User: The target is molybdopterin-guanine dinucleotide biosynthesis adapter protein: MVKVLQVVGYKKSGKTTTMNQIIKQLKSLNYHVAVVKHHGEIGGQEIDIPQSRDHITYIESGADESIVQGYQYIHKLRRNAALELEMIINEEVTCKDIVLVEGYKAARYDKIVLYNNEEDKQTLSQLSNIVLMVDTSVDSEAVIYEFIQSWVGDTRETF

The starting binder is a nanobody: EVQLVESGGGVVQPGGSLRLSCAASGFTFSKYAMYWYRQAAGIERELIAAILIRGNTNYVDSVKGRFTISRDNSENTMYLQMNSLRAEDTGLYYCATLYLNRNGIYELYWGQGTLVTVSS

This is the structural model for those sequences.
């Protein structure tokens, strides 16, 4: 059974640092971890695609998906069908012990909320399904670590 | 309402000792992990020691072997025994707990701090 955890916060609240910490912790516990991120909370430009023009050209010519095997990574490009987060998790995520989600503030999964000032705290406290509020203006690493140890323990069937 | 009150700070010479206390009220103390943080001037508040519900302790490297965290659940009190104090240990010392509020949200709650000054 997959567990889903969101990490939400405004720009420069420490989302990337927190996501990476949680990934390292979950991998040390032998979970398989997938990450979903919402691009475009800030702007409308497409993400940088690290592959050659051919990868994009195949999609523009009508291919439904293009897969390029790199040295260390596999890159998969699909045309966006405007999927909701639930559909992305169910149909695009293949590694399904735990799904970490960066952003998607309106989604209703368990959320860690990051803030570094009182105004942001007040605004973000209205989100649904908040399980942890973290003040990232102080050293928060141990607090997040202890929370994740407890949160992941509901389904402890890993090896 | 969660309340945490630190005490035991003061001025001490390098190599000296202090014992800090954190009196807790407004929650079931024995069901929560407790933490000591410190804040030196110009630095973010840093975790230095933790004591978990089951009594396990954790320390940052800079205080290992010199500081001992403990708790007395019958007195709702956490302690920090600080030995072999150094000038670098100067700062405000805060106790904290990761408390589950009425809305089912974990959040870190703080005391007001007690000042420790290590000076020759």
């Amino acid at each position: 059974m997959v567990k889903v955890l969101q990490v939400v916060g405004y720009k420069k609240s420490g989302k990337t640092t927190t996501m990476n910490q949680i990934i390292k912790q979950l991998k040390s516990l032998n979970y398989h971890v997938a990450v979903v991120k919402h691009h475009g909370e800030i702007g409308g430009q497409e993400i940088d695609i690290p592959q050659s023009r051919d990868h994009i050209t195949y999609i523009e010519s009508g291919a439904d998906e293009s897969i390029v095997q790199g040295y260390q990574y596999i890159h998969k490009l699909r045309r966006n069908a405007a999927l909701e987060l639930e559909m992305i998790i169910n149909e695009e995520v293949t590694c399904k012990d735990i799904v970490l989600v960066e952003g998607y503030k309106a989604a209703r999964y368990d959320k860690i909320v990051l803030y570094n000032n009182e105004e942001d705290k007040q605004t973000l406290s209205q989100l649904s399904n908040i399980v942890l509020m973290v003040d990232t203006s102080v050293d928060s690493e141990a607090v997040i670590y202890e929370f994740i140890q407890s949160w992941v323990g509901d389904t402890r069937e890993t090896f | 309402e969660v309340q945490l009150v630190e005490s035991g700070g003061g001025v001490v010479q390098p190599g000296g000792s202090l014992r800090l206390s954190c009196a807790a009220s407004g929650f079931t103390f024995s069901k929560y992990a407790m933490y000591w943080y410190r804040q030196a001037a110009g630095i973010e508040r840093e975790l230095i020691a933790a004591i978990l519900i089951r009594g396990n302790t954790n320390y940052v490297d800079s205080v290992k072997g010199r500081f001992t965290i403990s708790r007395d659940n019958s007195e709702n009190t956490m302690y920090l025994q600080m030995n072999s104090l150094r000038a670098e240990d100067t700062g405000l010392y805060y106790c904290a707990t990761l408390y589950l509020n009425r809305n089912g949200i974990y959040e870190l709650y703080w005391g007001q701090g007690t000042l420790v000054t290590v000076s020759s």

Where do they meet?

Reply: Every structure and effect described here is computed, not measured. Numbering is sequential along each chain, with no antibody scheme.

In the binder's CDR3 loop, Tyr106 forms backbone hydrogen bonds with target Val131 and Met133, around a short strand. Binder Ile105, Leu98 and Leu108 cover nearby hydrophobic residues, and Glu107 pairs with target Lys121. The framework meets the target's loop at Val138 and Asp139, while CDR2 reaches Glu146 on a target helix.

User: With that as the working design, is the interaction likely to be reinforced by the binder replacements Leu98 to Tyr, Ile105 to Leu and Leu108 to Ile?

Reply: No, likely badly undermined. The original side chains cover target Ile130, Leu132, Met133 and Val143. The variant cannot be placed reliably, so its contacts are unknown. This hydrophobic patch may be sensitive to shape, but no replacement is isolated here.

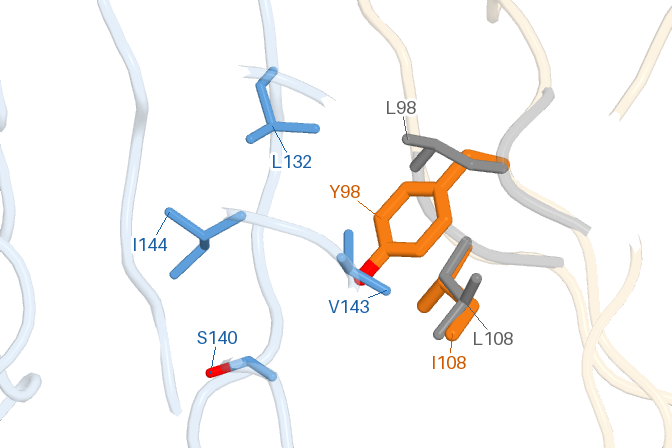
Leu98 to Tyr and Leu108 to Ile, overlaid on the earlier pose near target Leu132 and Val143, with old side chains gray, new ones orange and target residues blue. Each close-up shows one of several predicted models, with close polar atoms joined by dashes; the description keeps to bonds found in a majority of the models.

User: Do Asn58 to Tyr, Ile105 to Leu and Leu108 to His make a better binder?

Reply: No, a far worse one is predicted, with no dependable pose. Beforehand, binder Asn58 only grazes target Glu146, while Ile105 and Leu108 make hydrophobic contacts. Polar histidine may suit target Val143 poorly, though either other replacement could be responsible.

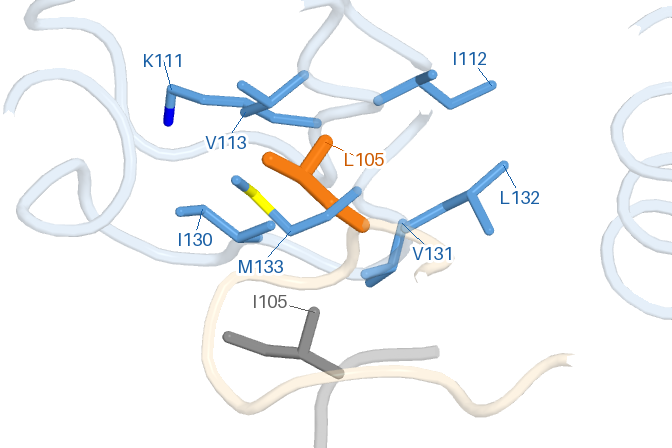
Ile105 to Leu, overlaid on the earlier pose near target Ile130, Leu132 and Met133.

User: Is the variant with Phe29 to Ile, Leu52 to Phe and Ile53 to Ser stronger or weaker than the working design?

Reply: Stronger, by prediction, and all three carry forward. Phe52 rests against target Glu146 as leucine did, while positions 29 and 53 make no lasting contact before or after. Binder Tyr35 gains target Val143, though binder Arg45 loses its backbone hydrogen bond to Asp139 and binder Leu47 leaves Ala142. The nanobody may be settling differently against the helix.

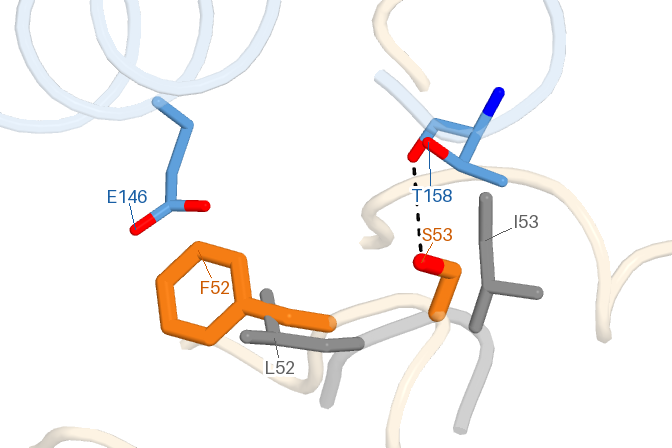
Leu52 to Phe and Ile53 to Ser, with target Glu146 and Thr158.

User: Are Arg54 to Met and Asn56 to Ser likely to reinforce the interaction?

Reply: Yes, it is likely reinforced, and both join the working design. Neither position steadily touches the target in either form. Binder Phe52 picks up target Ala142 and binder Trp110 loses target Val138, which does not clearly explain the gain.

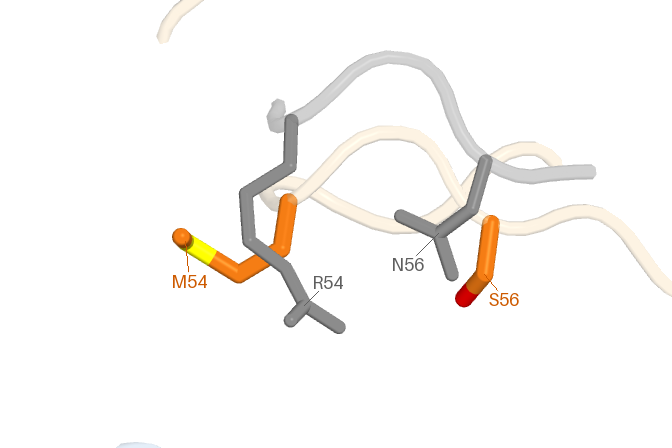
Arg54 to Met and Asn56 to Ser, with no target residue close enough to draw.

User: Do Tyr35 to Arg, Ser53 to His and Tyr106 to Phe improve the binder?

Reply: No, it is predicted to be much worse. In the working design, Tyr35 covers target Ala142 and Val143, Ser53 now hydrogen-bonds to target Glu146, and Tyr106 lies against target Leu132 and Phe147. The variant has no trustworthy placement. Arginine's charge beside nonpolar residues is one possible cause.

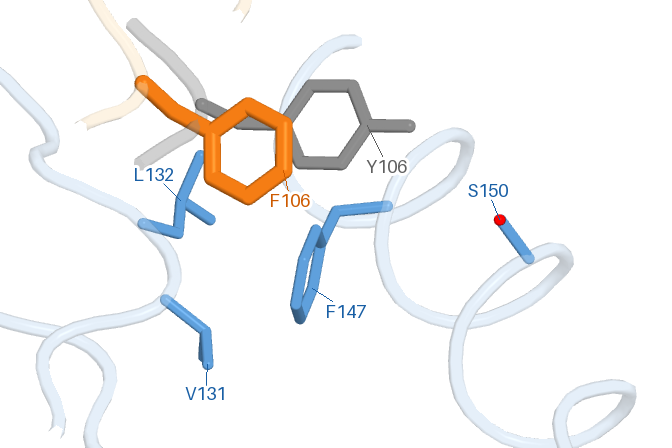
Tyr106 to Phe, overlaid on the earlier pose near target Leu132 and Phe147.

User: Is binding stronger or weaker with Phe52 to Leu, Leu98 to Tyr and Tyr106 to Phe?

Reply: Far weaker, as modelled. Beforehand, Phe52 spans target Ala142, Tyr145 and Glu146, and Leu98 meets target Val143 and Glu146. The new contacts are uncertain. Tyrosine may crowd position 98, or the hydroxyl removed from position 106 may matter.

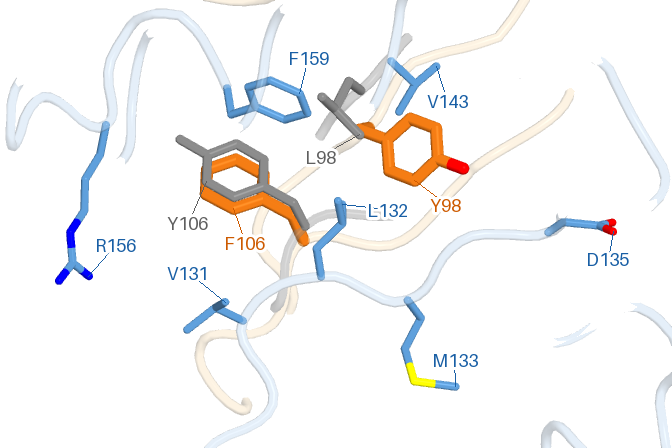
Tyr106 to Phe and Leu98 to Tyr, with target Leu132, Met133 and Val143.

User: Is Glu107 to Lys alone likely to reinforce the interaction?

Reply: No, it likely undermines it severely. Glu107 forms a salt bridge with target Lys121 and touches target Met133. No reliable pose emerges with lysine, plausibly because attraction gives way to repulsion between positive charges.

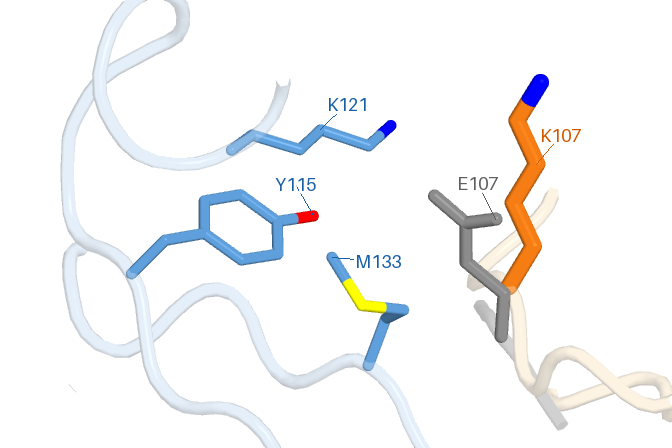
Glu107 to Lys, overlaid on the earlier pose near target Tyr115, Lys121 and Met133.

User: Does Ile105 to Leu by itself make a better binder?

Reply: No, a far worse one is expected. Ile105 fits against target Ile130, Leu132 and Met133, whereas the leucine variant finds no convincing placement. The two side chains are equal in size, but isoleucine branches nearer the backbone and favors an extended conformation, which may support pairing with the target strand. This replacement could also account for the losses in both earlier variants containing it.

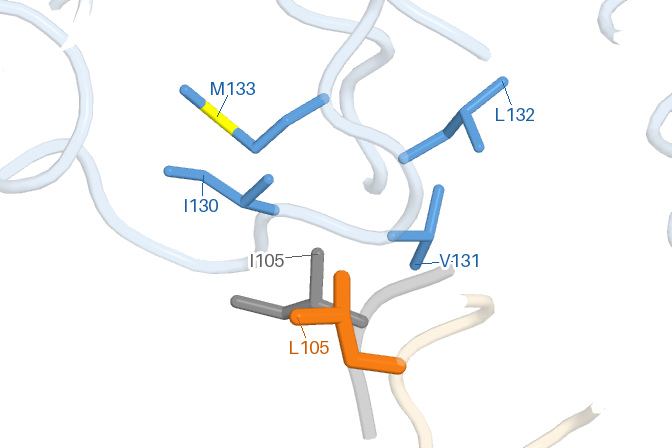
Ile105 to Leu, with target Ile130, Val131, Leu132 and Met133.

User: Is the Phe52 to Pro variant stronger or weaker?

Reply: Stronger, in the prediction, so it becomes the working design. Proline gives up the ring's contacts with target Ala142 and Tyr145 and only brushes Glu146, and binder Tyr35 also loses Ala142. However, binder Ser53 adds a backbone hydrogen bond to Glu146, and Trp110 regains target Val138. Proline's rigidity may position the loop for that bond.

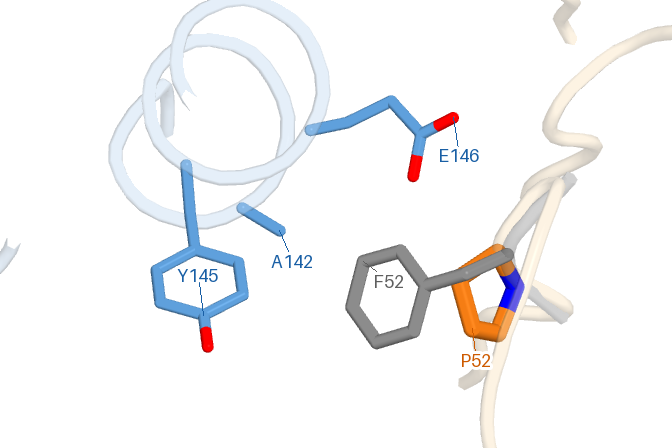
Phe52 to Pro, with target Ala142, Tyr145 and Glu146.

User: Are Pro52 to Phe, Ser53 to Val and Arg102 to Glu likely to reinforce the interaction?

Reply: No, it is likely greatly undermined. Phe52 leans on target Glu146, but Val53 loses both of serine's hydrogen bonds to it, and binder Leu98 also loses touch with it. Position 102 has no stable contact either way. The missing bonds are a plausible cause, though not an isolated one.

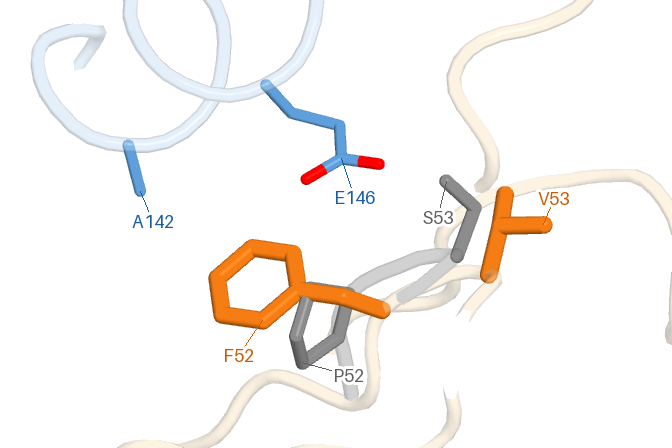
Ser53 to Val and Pro52 to Phe, with target Ala142 and Glu146.

User: Does Ser53 to Thr make a better binder?

Reply: No, predicted binding is about the same, so serine stays. Threonine also carries a hydroxyl and keeps both hydrogen bonds to target Glu146, which probably explains the tolerance, although binder Trp110 slips off target Val138.

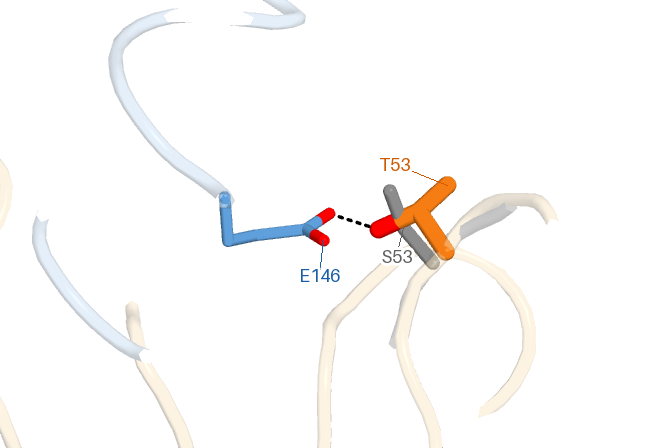
Ser53 to Thr, with target Glu146.

User: Is the variant with Ser53 to Leu and Leu108 to Gln stronger or weaker?

Reply: Much weaker, as computed. Leu53 keeps only the backbone hydrogen bond to target Glu146. Gln108 still touches target Val143, but brings a polar amide to that nonpolar side chain. Binder Leu98 trades target Glu146 for Leu132, and binder Glu107 loses its salt bridge. Any of these could contribute.

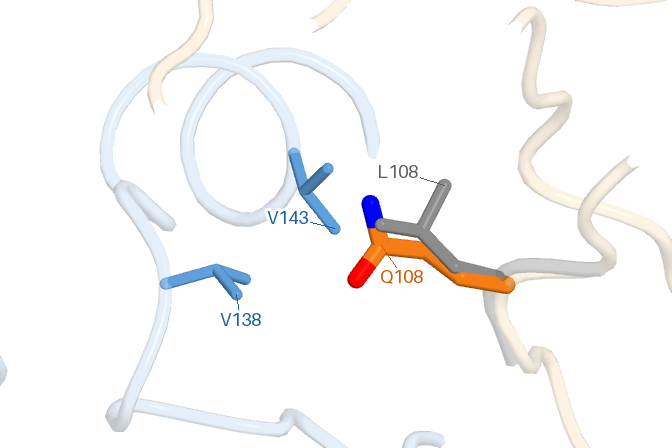
Leu108 to Gln, with target Val138 and Val143.

User: Is the interaction likely to be reinforced by Pro52 to Phe, Thr57 to Ile and Asn58 to Lys?

Reply: Yes, likely reinforced, and all three are kept. Phe52 again spans target Ala142, Tyr145 and Glu146, this time with both Ser53 hydrogen bonds intact, and binder Tyr35 recovers Ala142. Position 57 still lacks steady contact, while Lys58 newly skims target Glu141, perhaps adding some charge attraction. Their separate contributions are unknown.

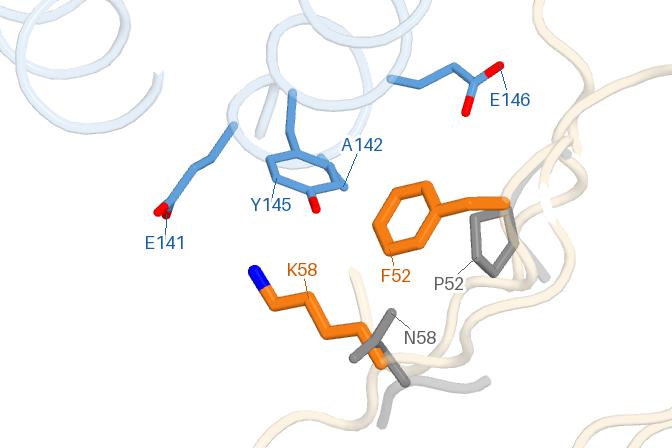
Pro52 to Phe and Asn58 to Lys, with target Glu141, Ala142, Tyr145 and Glu146.

User: Do Ser53 to Thr, Leu98 to Phe and Tyr106 to Phe make a better binder?

Reply: No, a much worse one is predicted, without a credible pose. Leu98 in the working design nestles among target Val143, Glu146 and Phe147, where a ring may not fit. Threonine alone is tolerated at position 53, so suspicion falls on positions 98 and 106.

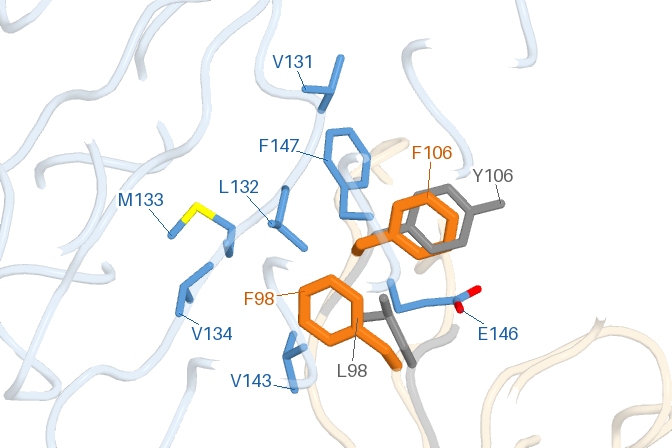
Tyr106 to Phe and Leu98 to Phe, overlaid on the earlier pose near target Leu132, Val143 and Phe147.

User: Is binding stronger or weaker with Ala33 to Asn and Tyr106 to Val?

Reply: Far weaker, by prediction, and the new contacts cannot be assigned. Binder Ala33 sits against target Glu146, possibly leaving little room for asparagine. Valine may also be too short to cover target Leu132 and Phe147 as Tyr106 does.

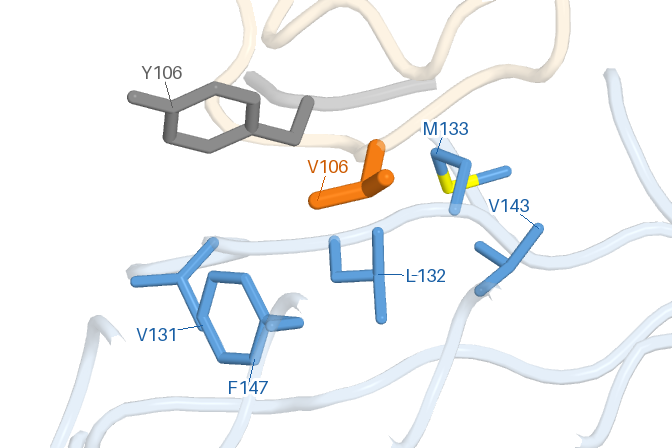
Tyr106 to Val, overlaid on the earlier pose near target Leu132 and Phe147.

User: Is Met54 to Arg likely to reinforce the interaction?

Reply: No, it is likely left about as is, so methionine stays. Met54 has no regular target contact, whereas arginine touches target Thr155 and forms a salt bridge with target Glu157. The cost of shedding water from those charges may offset the gain.

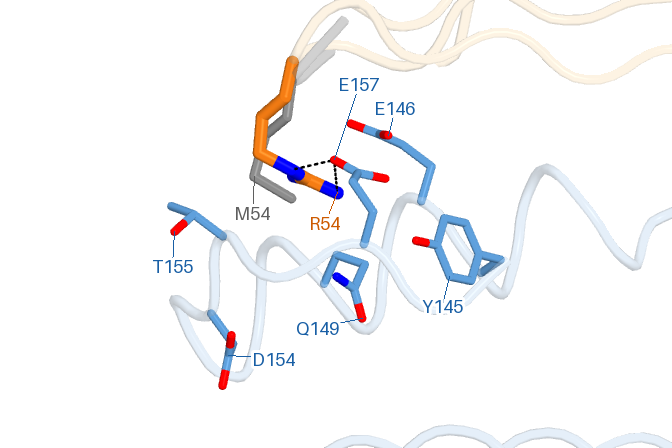
Met54 to Arg, with target Thr155 and Glu157.

User: Which design comes out best overall?

Reply: The working design, predicted to bind far better than the start: EVQLVESGGGVVQPGGSLRLSCAASGFTISKYAMYWYRQAAGIERELIAAIFSMGSIKYVDSVKGRFTISRDNSENTMYLQMNSLRAEDTGLYYCATLYLNRNGIYELYWGQGTLVTVSS

It carries Phe29 to Ile, Leu52 to Phe, Ile53 to Ser, Arg54 to Met, Asn56 to Ser, Thr57 to Ile and Asn58 to Lys.

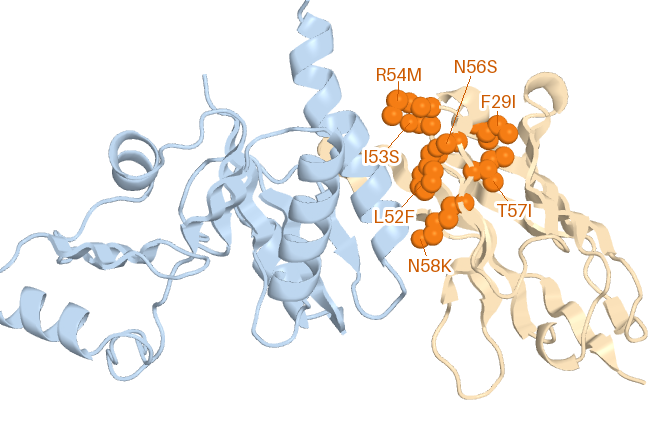
The final complex, with the target pale blue, the binder pale orange and side chains that differ from the start as orange spheres.

User: What does this target want from a binder?

Reply: Around the target strand, the predictions favor isoleucine at binder position 105, Tyr106 for backbone pairing and aromatic packing, and acidic Glu107 facing target Lys121. Against the helix, they favor leucines at 98 and 108, small Ala33, aromatic Tyr35, and serine or threonine at 53 to hydrogen-bond with target Glu146. Position 52 can take phenylalanine or proline, apparently depending on its neighbors. Framework Tyr37, Arg45 and Leu47 cover target Val138 and Asp139.

The clearest things to avoid are leucine at 105 and lysine at 107, each predicted to be very damaging alone. Rings at 98, polar residues at 108, nonpolar ones at 53 and replacements of Tyr106 also look unfavorable, though that evidence comes only from combinations. Overall, the predictions favor preserving CDR3's contact residues and refining CDR2.